# Reading mutations at a nanobody interface with a DUF4248 protein

The target is a DUF4248 domain-containing protein from Bacteroides.

Target sequence: MNERKIAQEGYVINGFKPFSQLAMEYFPGNPGIDLSRKRMRERIDEDLALAAKLSALGYTSHTTYLSPKMQEIIVLYLGPPYIVVPHIYLTLFDEKKL

Starting nanobody, numbered sequentially along the chain: EVQLVESGGGVVQPGRSLRLSCAASGFTLSDYPMHWVRQAPGKGLEWIGNILDSGSTYYNPSLKSLVTISRDDSTNTLYLQMNSLRAEDTAIYYCARLGVIYGDGGTYIVAFDYWGKGTLVTVSS

The predicted pose of the binder on its target:
């Protein structure tokens, strides 16, 4: 699992999203979309609380499109796939050195 | 006003443990998902984990066995416990509040809307 990318805008949820698209956001370094999907399903299955909440929303191992609520639960549980920083704080992170 | 203040950083030997604190004011910690994020020298931001308003916690898989996030609602303070510290854990550690903004047409925006100033942890032999 690599460092998450910094983004200037919030993580936007608008309508249904293909499972494969969200999987590639969380697992972008894989050689193919099939491996990203497999790893994302494994990540969900490893977290019993997340899996239970998604299952209550209708998620199964056959789900290919995620409802907005499924996306929200995933992002709240796992954190955004990329870190989103309001502009007011970006200079602080860029200037800090150890 | 909303403020997050991290503390507890310092120089620590490898293999030791350290607990960081994040004092919140201007809002109730248990009303928001709260996160810990770090930045090592010359690196991007790395997500450590969170604690949801429900009290459930989730962690970066690469750090899961090394960190614990907790919250004390009576003091409005978030904690990060770090164990078995290594040189690569040297970083500035931030606490951040996750907010959800609902837009027109059913659009959701999820973003960290407030950050602390950070506390430096140096792991050095």
């Amino acid at each position: 699992m690599n460092e998450r990318k910094i983004a200037q805008e919030g993580y936007v949820i608008n309508g249904f999203k293909p499972f494969s698209q969200l999987a590639m956001e969380y697992f972008p370094g894989n050689p193919g979309i099939d491996l990203s999907r497999k790893r994302m399903r494994e990540r969900i299955d490893e977290d019993l609380a997340l899996a239970a909440k998604l299952s209550a929303l209708g998620y199964t191992s056959h789900t290919t499109y995620l409802s907005p609520k499924m996306q929200e639960i995933i992002v709240l549980y796992l954190g955004p796939p990329y870190i989103v920083v309001p502009h007011i704080y970006l200079t602080l992170f860029d200037e800090k050195k150890l | 006003e909303v403020q997050l203040v991290e503390s507890g950083g310092g120089v620590v030997q490898p293999g030791r443990s350290l607990r960081l604190s994040c004092a919140a004011s201007g809002f109730t910690l248990s009303d928001y998902p709260m996160h810990w994020v770090r930045q090592a020298p010359g690196k991007g931001l790395e997500w450590i984990g969170n604690i949801l308003d429900s009290g459930s916690t989730y962690y970066n898989p690469s750090l899961k066995s090394l960190v614990t996030i907790s919250r004390d609602d009576s003091t409005n303070t978030l904690y990060l416990q770090m164990n078995s510290l290594r040189a690569e854990d040297t970083a500035i550690y931030y606490c951040a509040r996750l907010g959800v903004i609902y837009g027109d047409g059913g659009t959701y925006i999820v973003a960290f809307d407030y950050w602390g100033k950070g506390t430096l942890v140096t792991v050095s032999s």

All structures and binding effects described here are computed predictions, not measurements.

## Step 1: Y58W/Y108R

Y58W/Y108R is predicted to improve binding over the starting nanobody. In CDR3, Y108 rests against target I13 and E72, with a backbone hydrogen bond to I13. Arginine keeps that bond, reaches target P68 and K69, and forms a salt bridge with E72, at the price of a nearby like charge on K69. In CDR2, tryptophan at 58 meets target R43, where tyrosine meets D47 and Y77.

Binder Y102 also gains a hydrogen bond to target E72, while binder T107 loses one to target N14. Better pairing with E72 may contribute, but neither mutation is isolated. This variant becomes the parent, the best design so far on which later steps build.

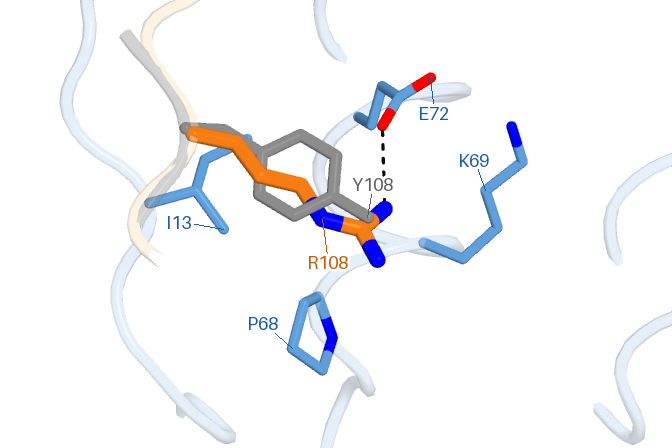
Y108R beside target I13, P68, K69 and E72, with the old side chain in gray, the new one in orange and target residues in blue. Here and below, any dashes link polar atoms that lie close in one sampled model; the text follows the consensus of the predictions, so the two can differ.

## Step 2: R108M/V110L

R108M/V110L leaves predicted affinity about the same, so the parent stays. Methionine gives up the salt bridge to target E72, but also removes the like charge near K69 and lies against I13, P68 and E72. Leucine at CDR3 position 110 extends valine's contact with target V75 to I13 and L76. Both backbone hydrogen bonds, to target I13 and Y11, survive. Added nonpolar contact may offset the lost ion pair.

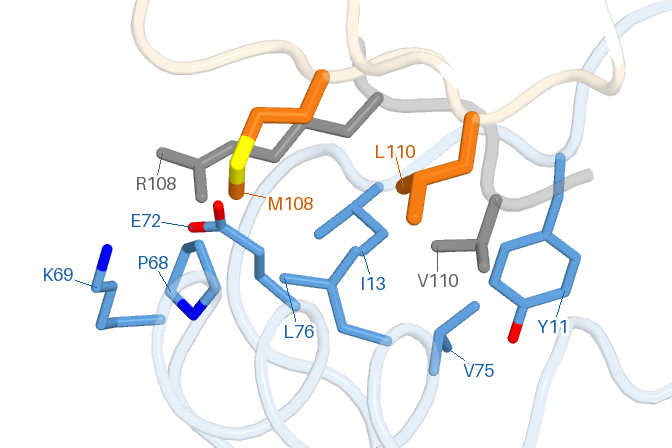
R108M/V110L among target Y11, I13, P68, K69, E72, V75 and L76.

## Step 3: V100I/I101L

With V100I/I101L, predicted binding is essentially unchanged, and neither CDR3 mutation is kept. Isoleucine at 100 touches target E72 and L76 just as valine does, so its extra carbon finds no new partner. Position 101 has no lasting target contact with either side chain.

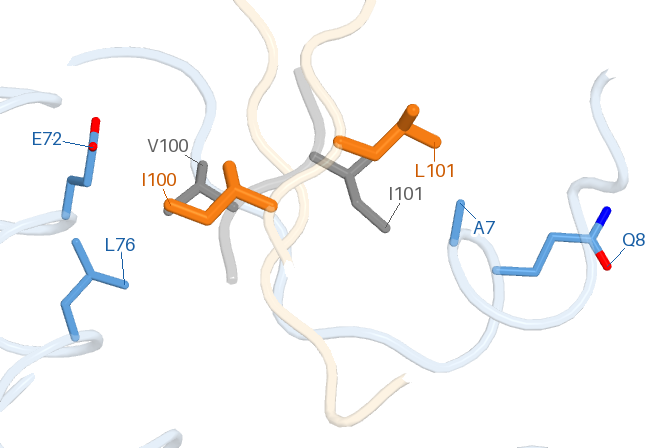
V100I/I101L with target A7, Q8, E72 and L76.

## Step 4: S54K/V110I/F112I

S54K/V110I/F112I is predicted to impair binding and is dropped. In CDR3, F112 lies against target P80 and V84, whereas the smaller isoleucine only grazes V84 and P86. The other mutations add contact: K54 in CDR2 settles against target A49, and I110 reaches target I13, E72 and L76 as well as V75.

Elsewhere, binder Y102 loses its hydrogen bond to target E72, and binder T107 regains its bond to N14. Losing the aromatic ring, a good partner for proline, is a plausible cost, though the three effects cannot be separated.

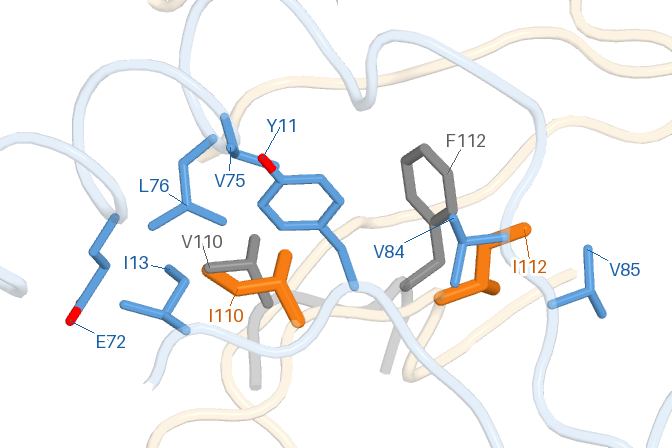
V110I/F112I with target Y11, I13, E72, V75, L76, V84 and V85.

## Step 5: D53M/V110I

D53M/V110I makes no appreciable difference to predicted affinity, and the parent is retained. Aspartate at CDR2 position 53 only brushes target Y77, while methionine lies along L76 and Y77. Isoleucine at 110 keeps the backbone bond to target Y11 and touches Y11, I13, E72 and V75. Broader contact does not automatically give a better prediction.

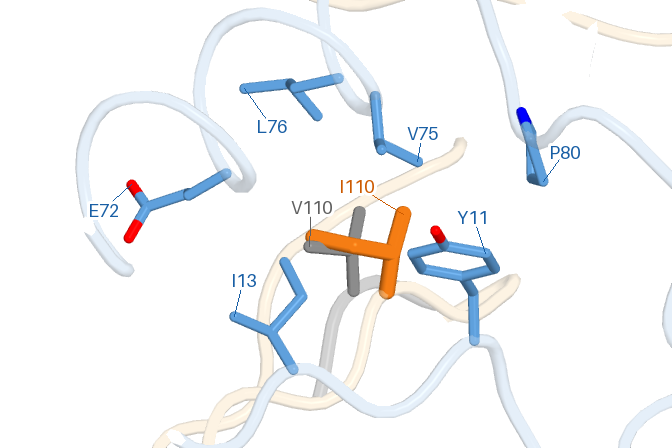
V110I with target Y11, I13, E72, V75, L76 and P80.

## Step 6: L98F/Y102D

L98F/Y102D is predicted to destabilize the complex severely and is discarded. The variant cannot be placed reliably on the target, so only the parent's CDR3 contacts offer clues. There, L98 fits against target L76 and P80, and Y102 hydrogen-bonds to target E72. A rigid phenyl ring may not fit the leucine's space, and aspartate could be repelled by the glutamate.

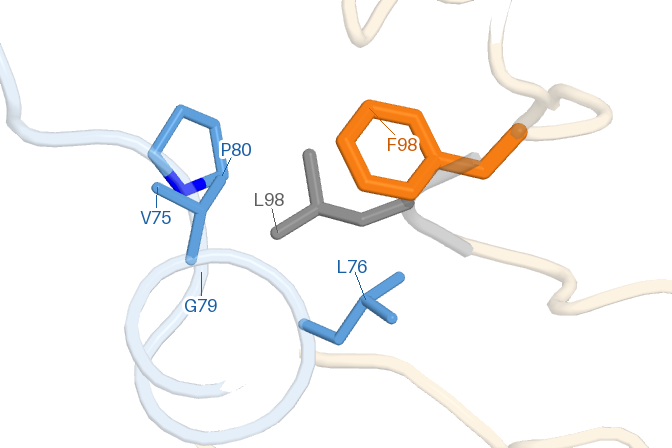
L98F with target V75, L76, G79 and P80.

## Step 7: S56Y/R108F/F112T

Predicted affinity is much lower for S56Y/R108F/F112T, which is not kept. No dependable bound arrangement emerges. Phenylalanine at 108 cannot form the salt bridge to target E72, and threonine at 112 has little surface with which to cover target P80 and V84. Tyrosine also adds bulk in CDR2, where S56 skims target D47. Any of these could contribute.

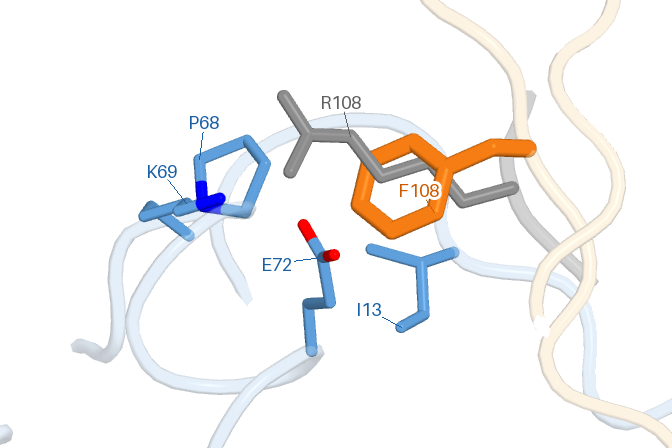
R108F with target I13, P68, K69 and E72.

## Step 8: Y102I/R108F

The Y102I/R108F variant is predicted to bind more weakly, so the parent stands. Isoleucine at 102 loses the hydrogen bond to target E72 and finds no steady replacement. F108 keeps the backbone bond to target I13 and touches I13 and E72, but without a salt bridge. Since step 2 tolerates losing the bridge, the cost here may come from removing both polar partners of E72 at once, or from a poorer fit of the ring.

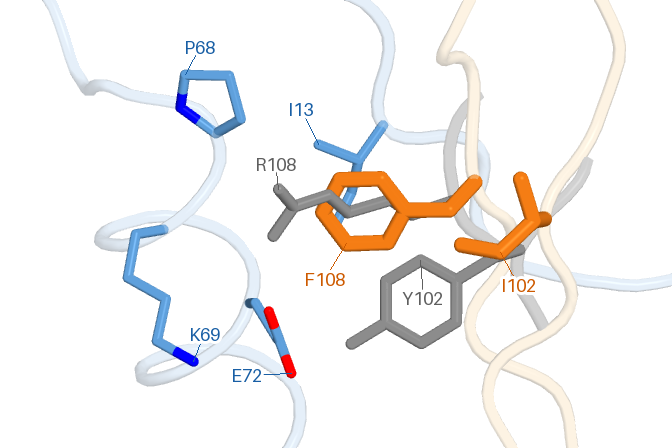
Y102I/R108F with target I13, P68, K69 and E72.

## Step 9: R108N/I109L/V110L

R108N/I109L/V110L is predicted to impair binding greatly and is set aside. Its placement on the target is uncertain. In the parent, this CDR3 stretch pairs with a target strand through backbone bonds to Y11 and I13, while binder I109 touches target G10.

V110L is tolerated in step 2, which points toward the other mutations or the combination. Asparagine lacks the long aliphatic reach of arginine or methionine, and replacing two β-branched residues may make the extended backbone less favorable.

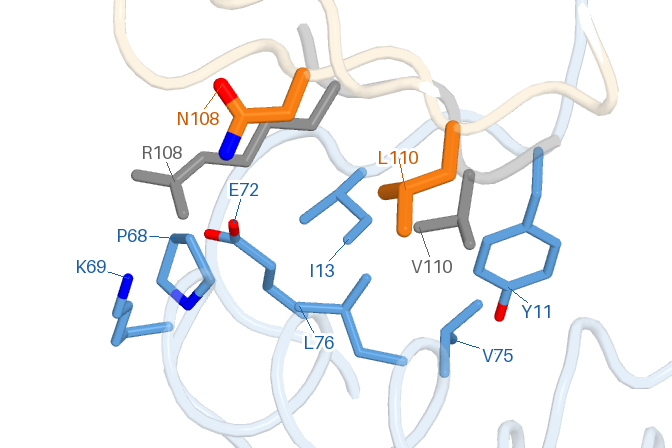
R108N/V110L with target Y11, I13, P68, K69, E72, V75 and L76.

## Step 10: W58D/D113N

W58D/D113N is predicted to bind about as tightly as the parent and is not adopted. Aspartate at 58 loses tryptophan's contact with target R43, and the nanobody shifts on the target. CDR3 position 113 has no persistent contact before or after. The tryptophan thus appears dispensable, at least in this combination.

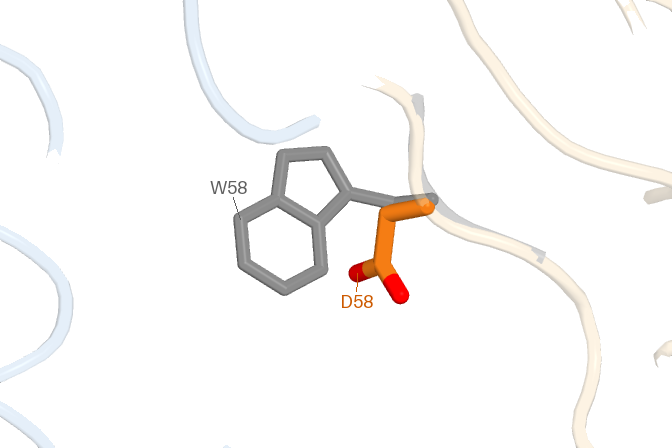
W58D, with the old binder overlaid on the new pose and no target residue near enough to draw.

## Step 11: V100F/T107R

Predicted affinity is lower with V100F/T107R, and the parent is kept. The modelled complex is too uncertain to read new contacts from. In the parent's CDR3, V100 sits against target E72 and L76, and T107 lightly touches target V12, I13 and N14. Phenylalanine may crowd a helix surface that accepts valine or isoleucine, or arginine may suit the strand poorly.

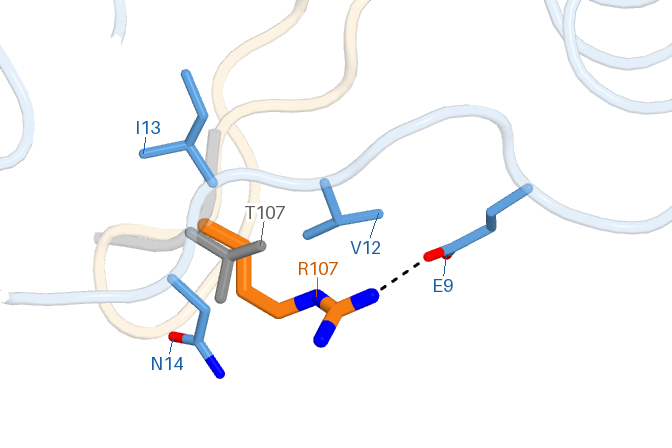
T107R with target E9, V12, I13 and N14.

## Step 12: N50M/V110N

N50M/V110N is predicted to destabilize the complex strongly and goes no further. There is no reliable bound structure, but two losses are plausible. In CDR2, N50 hydrogen-bonds to the backbone of target Y77, a role methionine cannot take over. Asparagine at 110 would put a polar amide beside target V75, in a spot that accommodates valine, leucine and isoleucine.

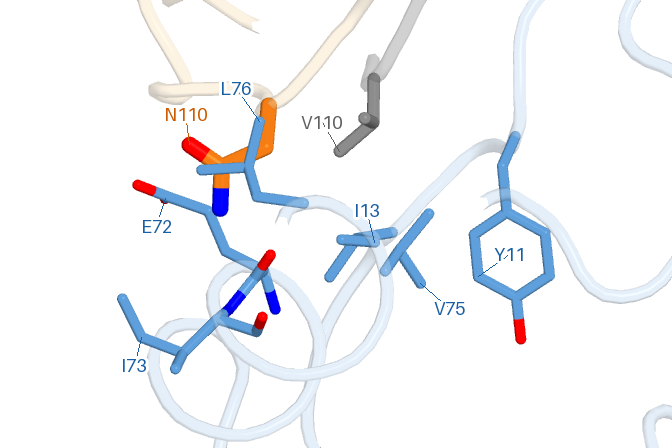
V110N, overlaid on the earlier design's pose, with target Y11, I13, E72, I73, V75 and L76.

## Step 13: P33D/T107S

P33D/T107S is predicted to bind far more weakly and is rejected. The variant has no trustworthy placement, and the parent's contacts do not explain so large a drop: P33 in CDR1 only grazes target L76, and T107 only skims the target strand. Perhaps a charge beside L76 is costly, or the proline helps shape its loop.

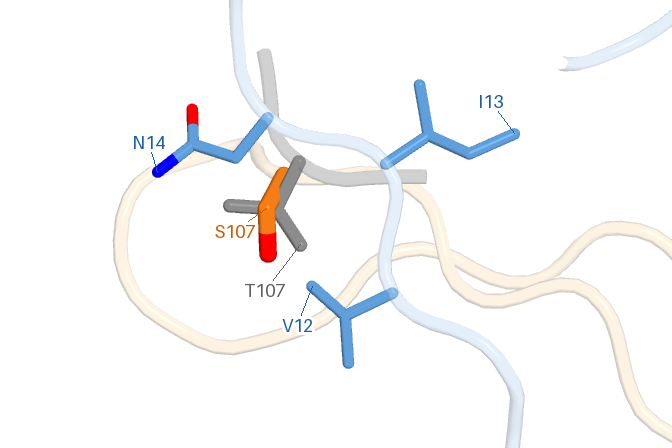
T107S with target V12, I13 and N14.

## Step 14: S56H/I101Q

S56H/I101Q has little effect on predicted binding, so the parent remains. Histidine turns serine's glancing contact with target D47 into a closer one with a hydrogen bond, and binder F112 gains a backbone bond to target V84. Position 101 still has no steady partner. The new bonds may merely repay the cost of displacing water from these polar groups.

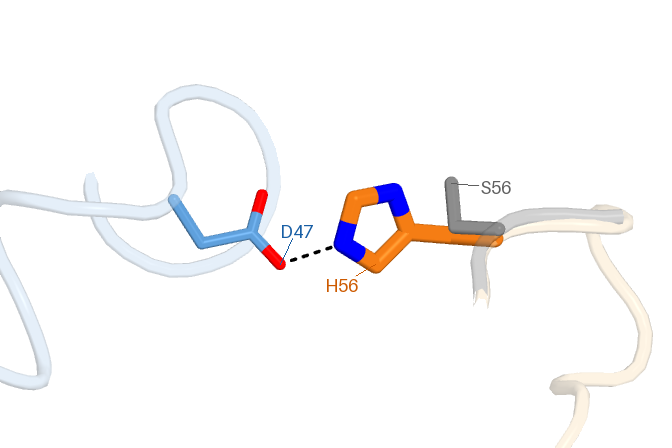
S56H with target D47, the old binder overlaid on the new pose.

## Step 15: L52E/L98H

L52E/L98H is predicted to impair binding and is not carried forward. In CDR2, position 52 trades contact with target Y77 for L76, bringing a carboxylate toward a nonpolar side chain. Histidine at 98 loses leucine's hold on target L76 and P80.

The nanobody also shifts: its W58 moves from target R43 to Y77, and its V100 leaves target E72 and L76. A reasonable inference is that this patch needs hydrophobic cover that the new pair does not supply.

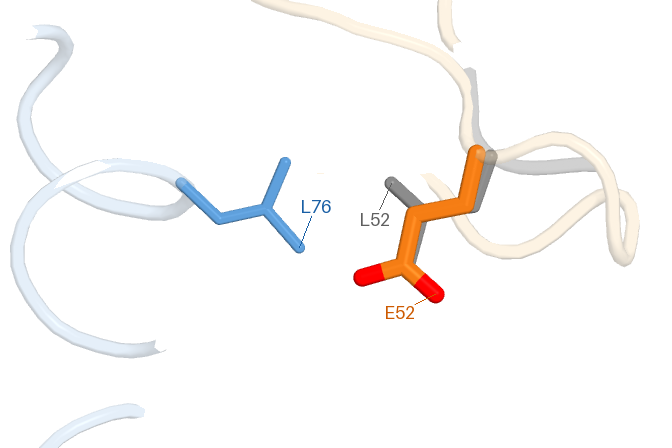
L52E with target L76, the old binder overlaid on the new pose.

## Step 16: N50D/L98N

For N50D/L98N, predicted affinity is lower, and the parent is unchanged. Aspartate at 50 loses the hydrogen bond to the backbone of target Y77, probably because it lacks asparagine's donor group. N98 touches target L76 and hydrogen-bonds to its backbone, but no longer reaches P80. That bond, and a new contact between framework W115 and target I83, apparently fail to cover the losses.

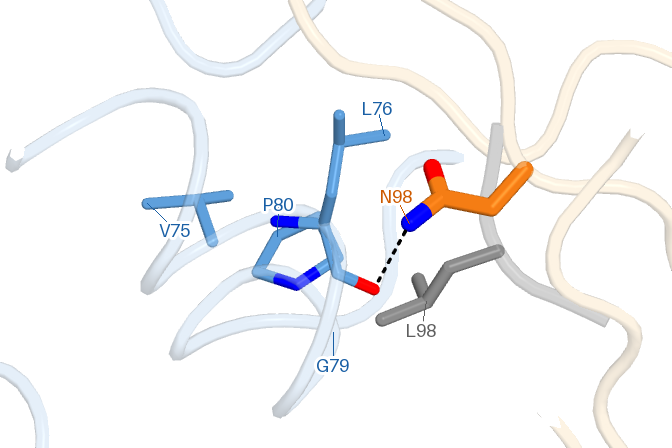
L98N with target V75, L76, G79 and P80.

## Step 17: A111W/F112K

A111W/F112K is predicted to weaken binding sharply and is discarded. No convincing complex is modelled. In the parent's CDR3, A111 lies just within reach of target G10 and V84, where tryptophan may not have room. Lysine at 112 would replace the ring covering target P80 and V84 with a flexible, charged chain, probably a poor match for that nonpolar surface.

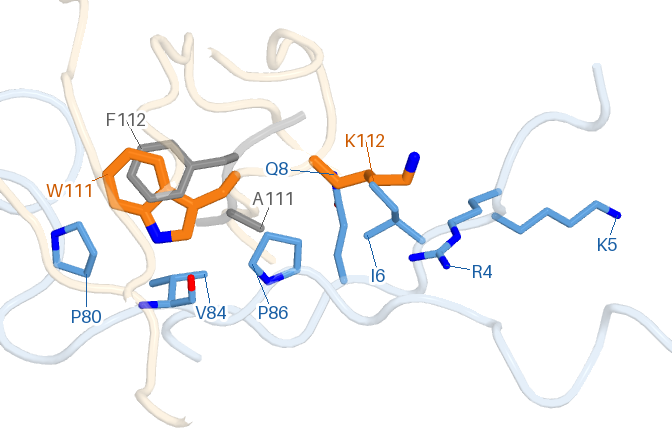
A111W/F112K, overlaid on the earlier design's pose, with target R4, K5, I6, Q8, P80, V84 and P86.

## Step 18: L52Y/G99K

L52Y/G99K is predicted to stabilize the complex and becomes the new parent. Tyrosine at 52 contacts target Y77, as leucine does. In CDR3, G99 just touches target L76, while lysine has no steady partner. Elsewhere, framework V37 and W115 gain contact with target I83, and binder I109 with target A7.

The contacts at the mutated positions do not explain the gain. An aromatic partner may suit target Y77, or replacing glycine may stiffen CDR3.

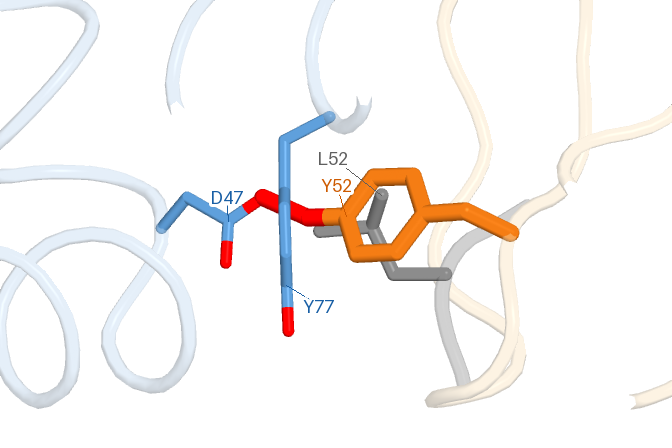
L52Y with target D47 and Y77.

## Step 19: T57S/T107F/I109V

T57S/T107F/I109V is predicted to bind much more tightly than the new parent and is kept. Where threonine at 107 only skims the target strand, phenylalanine lies against target E3, V12 and N14. Valine at 109 retains target G10 and exchanges A7 and V12 for I6. CDR2 position 57 has no lasting contact either way.

Binder G106 gains a backbone bond to target G15, and binder D53 a hydrogen bond to target Y77. Binder Y102 gives up its bond to target E72 and meets I6. A better covered, longer strand pairing is a likely explanation, although the credit belongs to the mutations jointly.

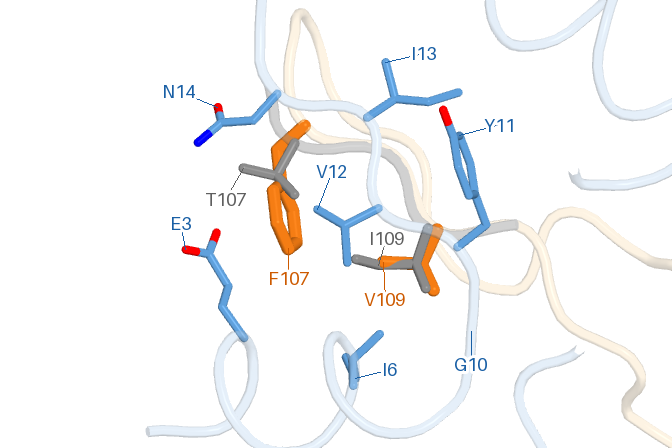
T107F/I109V with target E3, I6, G10, Y11, V12, I13 and N14.

## The resulting design

The best design overall comes from step 19 and carries L52Y/T57S/Y58W/G99K/T107F/Y108R/I109V. Its predicted affinity is far higher than the starting nanobody's, and its interface is modelled with confidence.

Final sequence: EVQLVESGGGVVQPGRSLRLSCAASGFTLSDYPMHWVRQAPGKGLEWIGNIYDSGSSWYNPSLKSLVTISRDDSTNTLYLQMNSLRAEDTAIYYCARLKVIYGDGGFRVVAFDYWGKGTLVTVSS

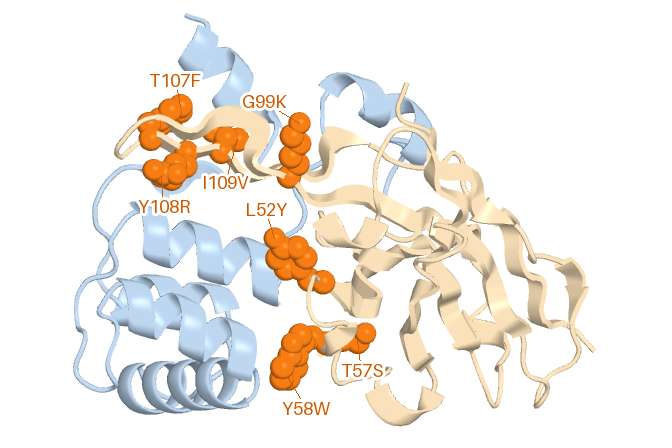
The whole final complex, with the target in pale blue, the binder in pale orange and side chains that differ from the start as orange spheres.

## What this target wants from a binder

The predictions favor a CDR3 that runs along the target's strand, with backbone bonds from binder 106, 108 and 110 to target G15, I13 and Y11. The best combination has an aromatic residue at 107 and valine at 109. Position 108 suits a long side chain: arginine pairs with target E72, though methionine is tolerated alongside V110L. Position 110 suits an aliphatic residue against target V75, with no evident gain from enlarging valine.

They also favor nonpolar cover over target L76, P80 and I83. Binder L98, a modest aliphatic residue at 100 and the ring of F112 supply it, while framework V37, L45, Y94 and W115 extend the interface across target I83, Y89, L92 and F93. Around target Y77, the preferred CDR2 has asparagine at 50 for the backbone hydrogen bond and tyrosine at 52.

The predictions argue against replacing binder N50, L98 or F112, since every variant that does so fares worse, although always with other mutations present. A charge at 33, a polar residue at 110 and large rings at 100 or 111 are suspect on thinner evidence. Extra contacts from 53 or 56 bring no predicted benefit in the combinations with M53 and H56, and binder positions 58, 101 and 113 appear comparatively permissive.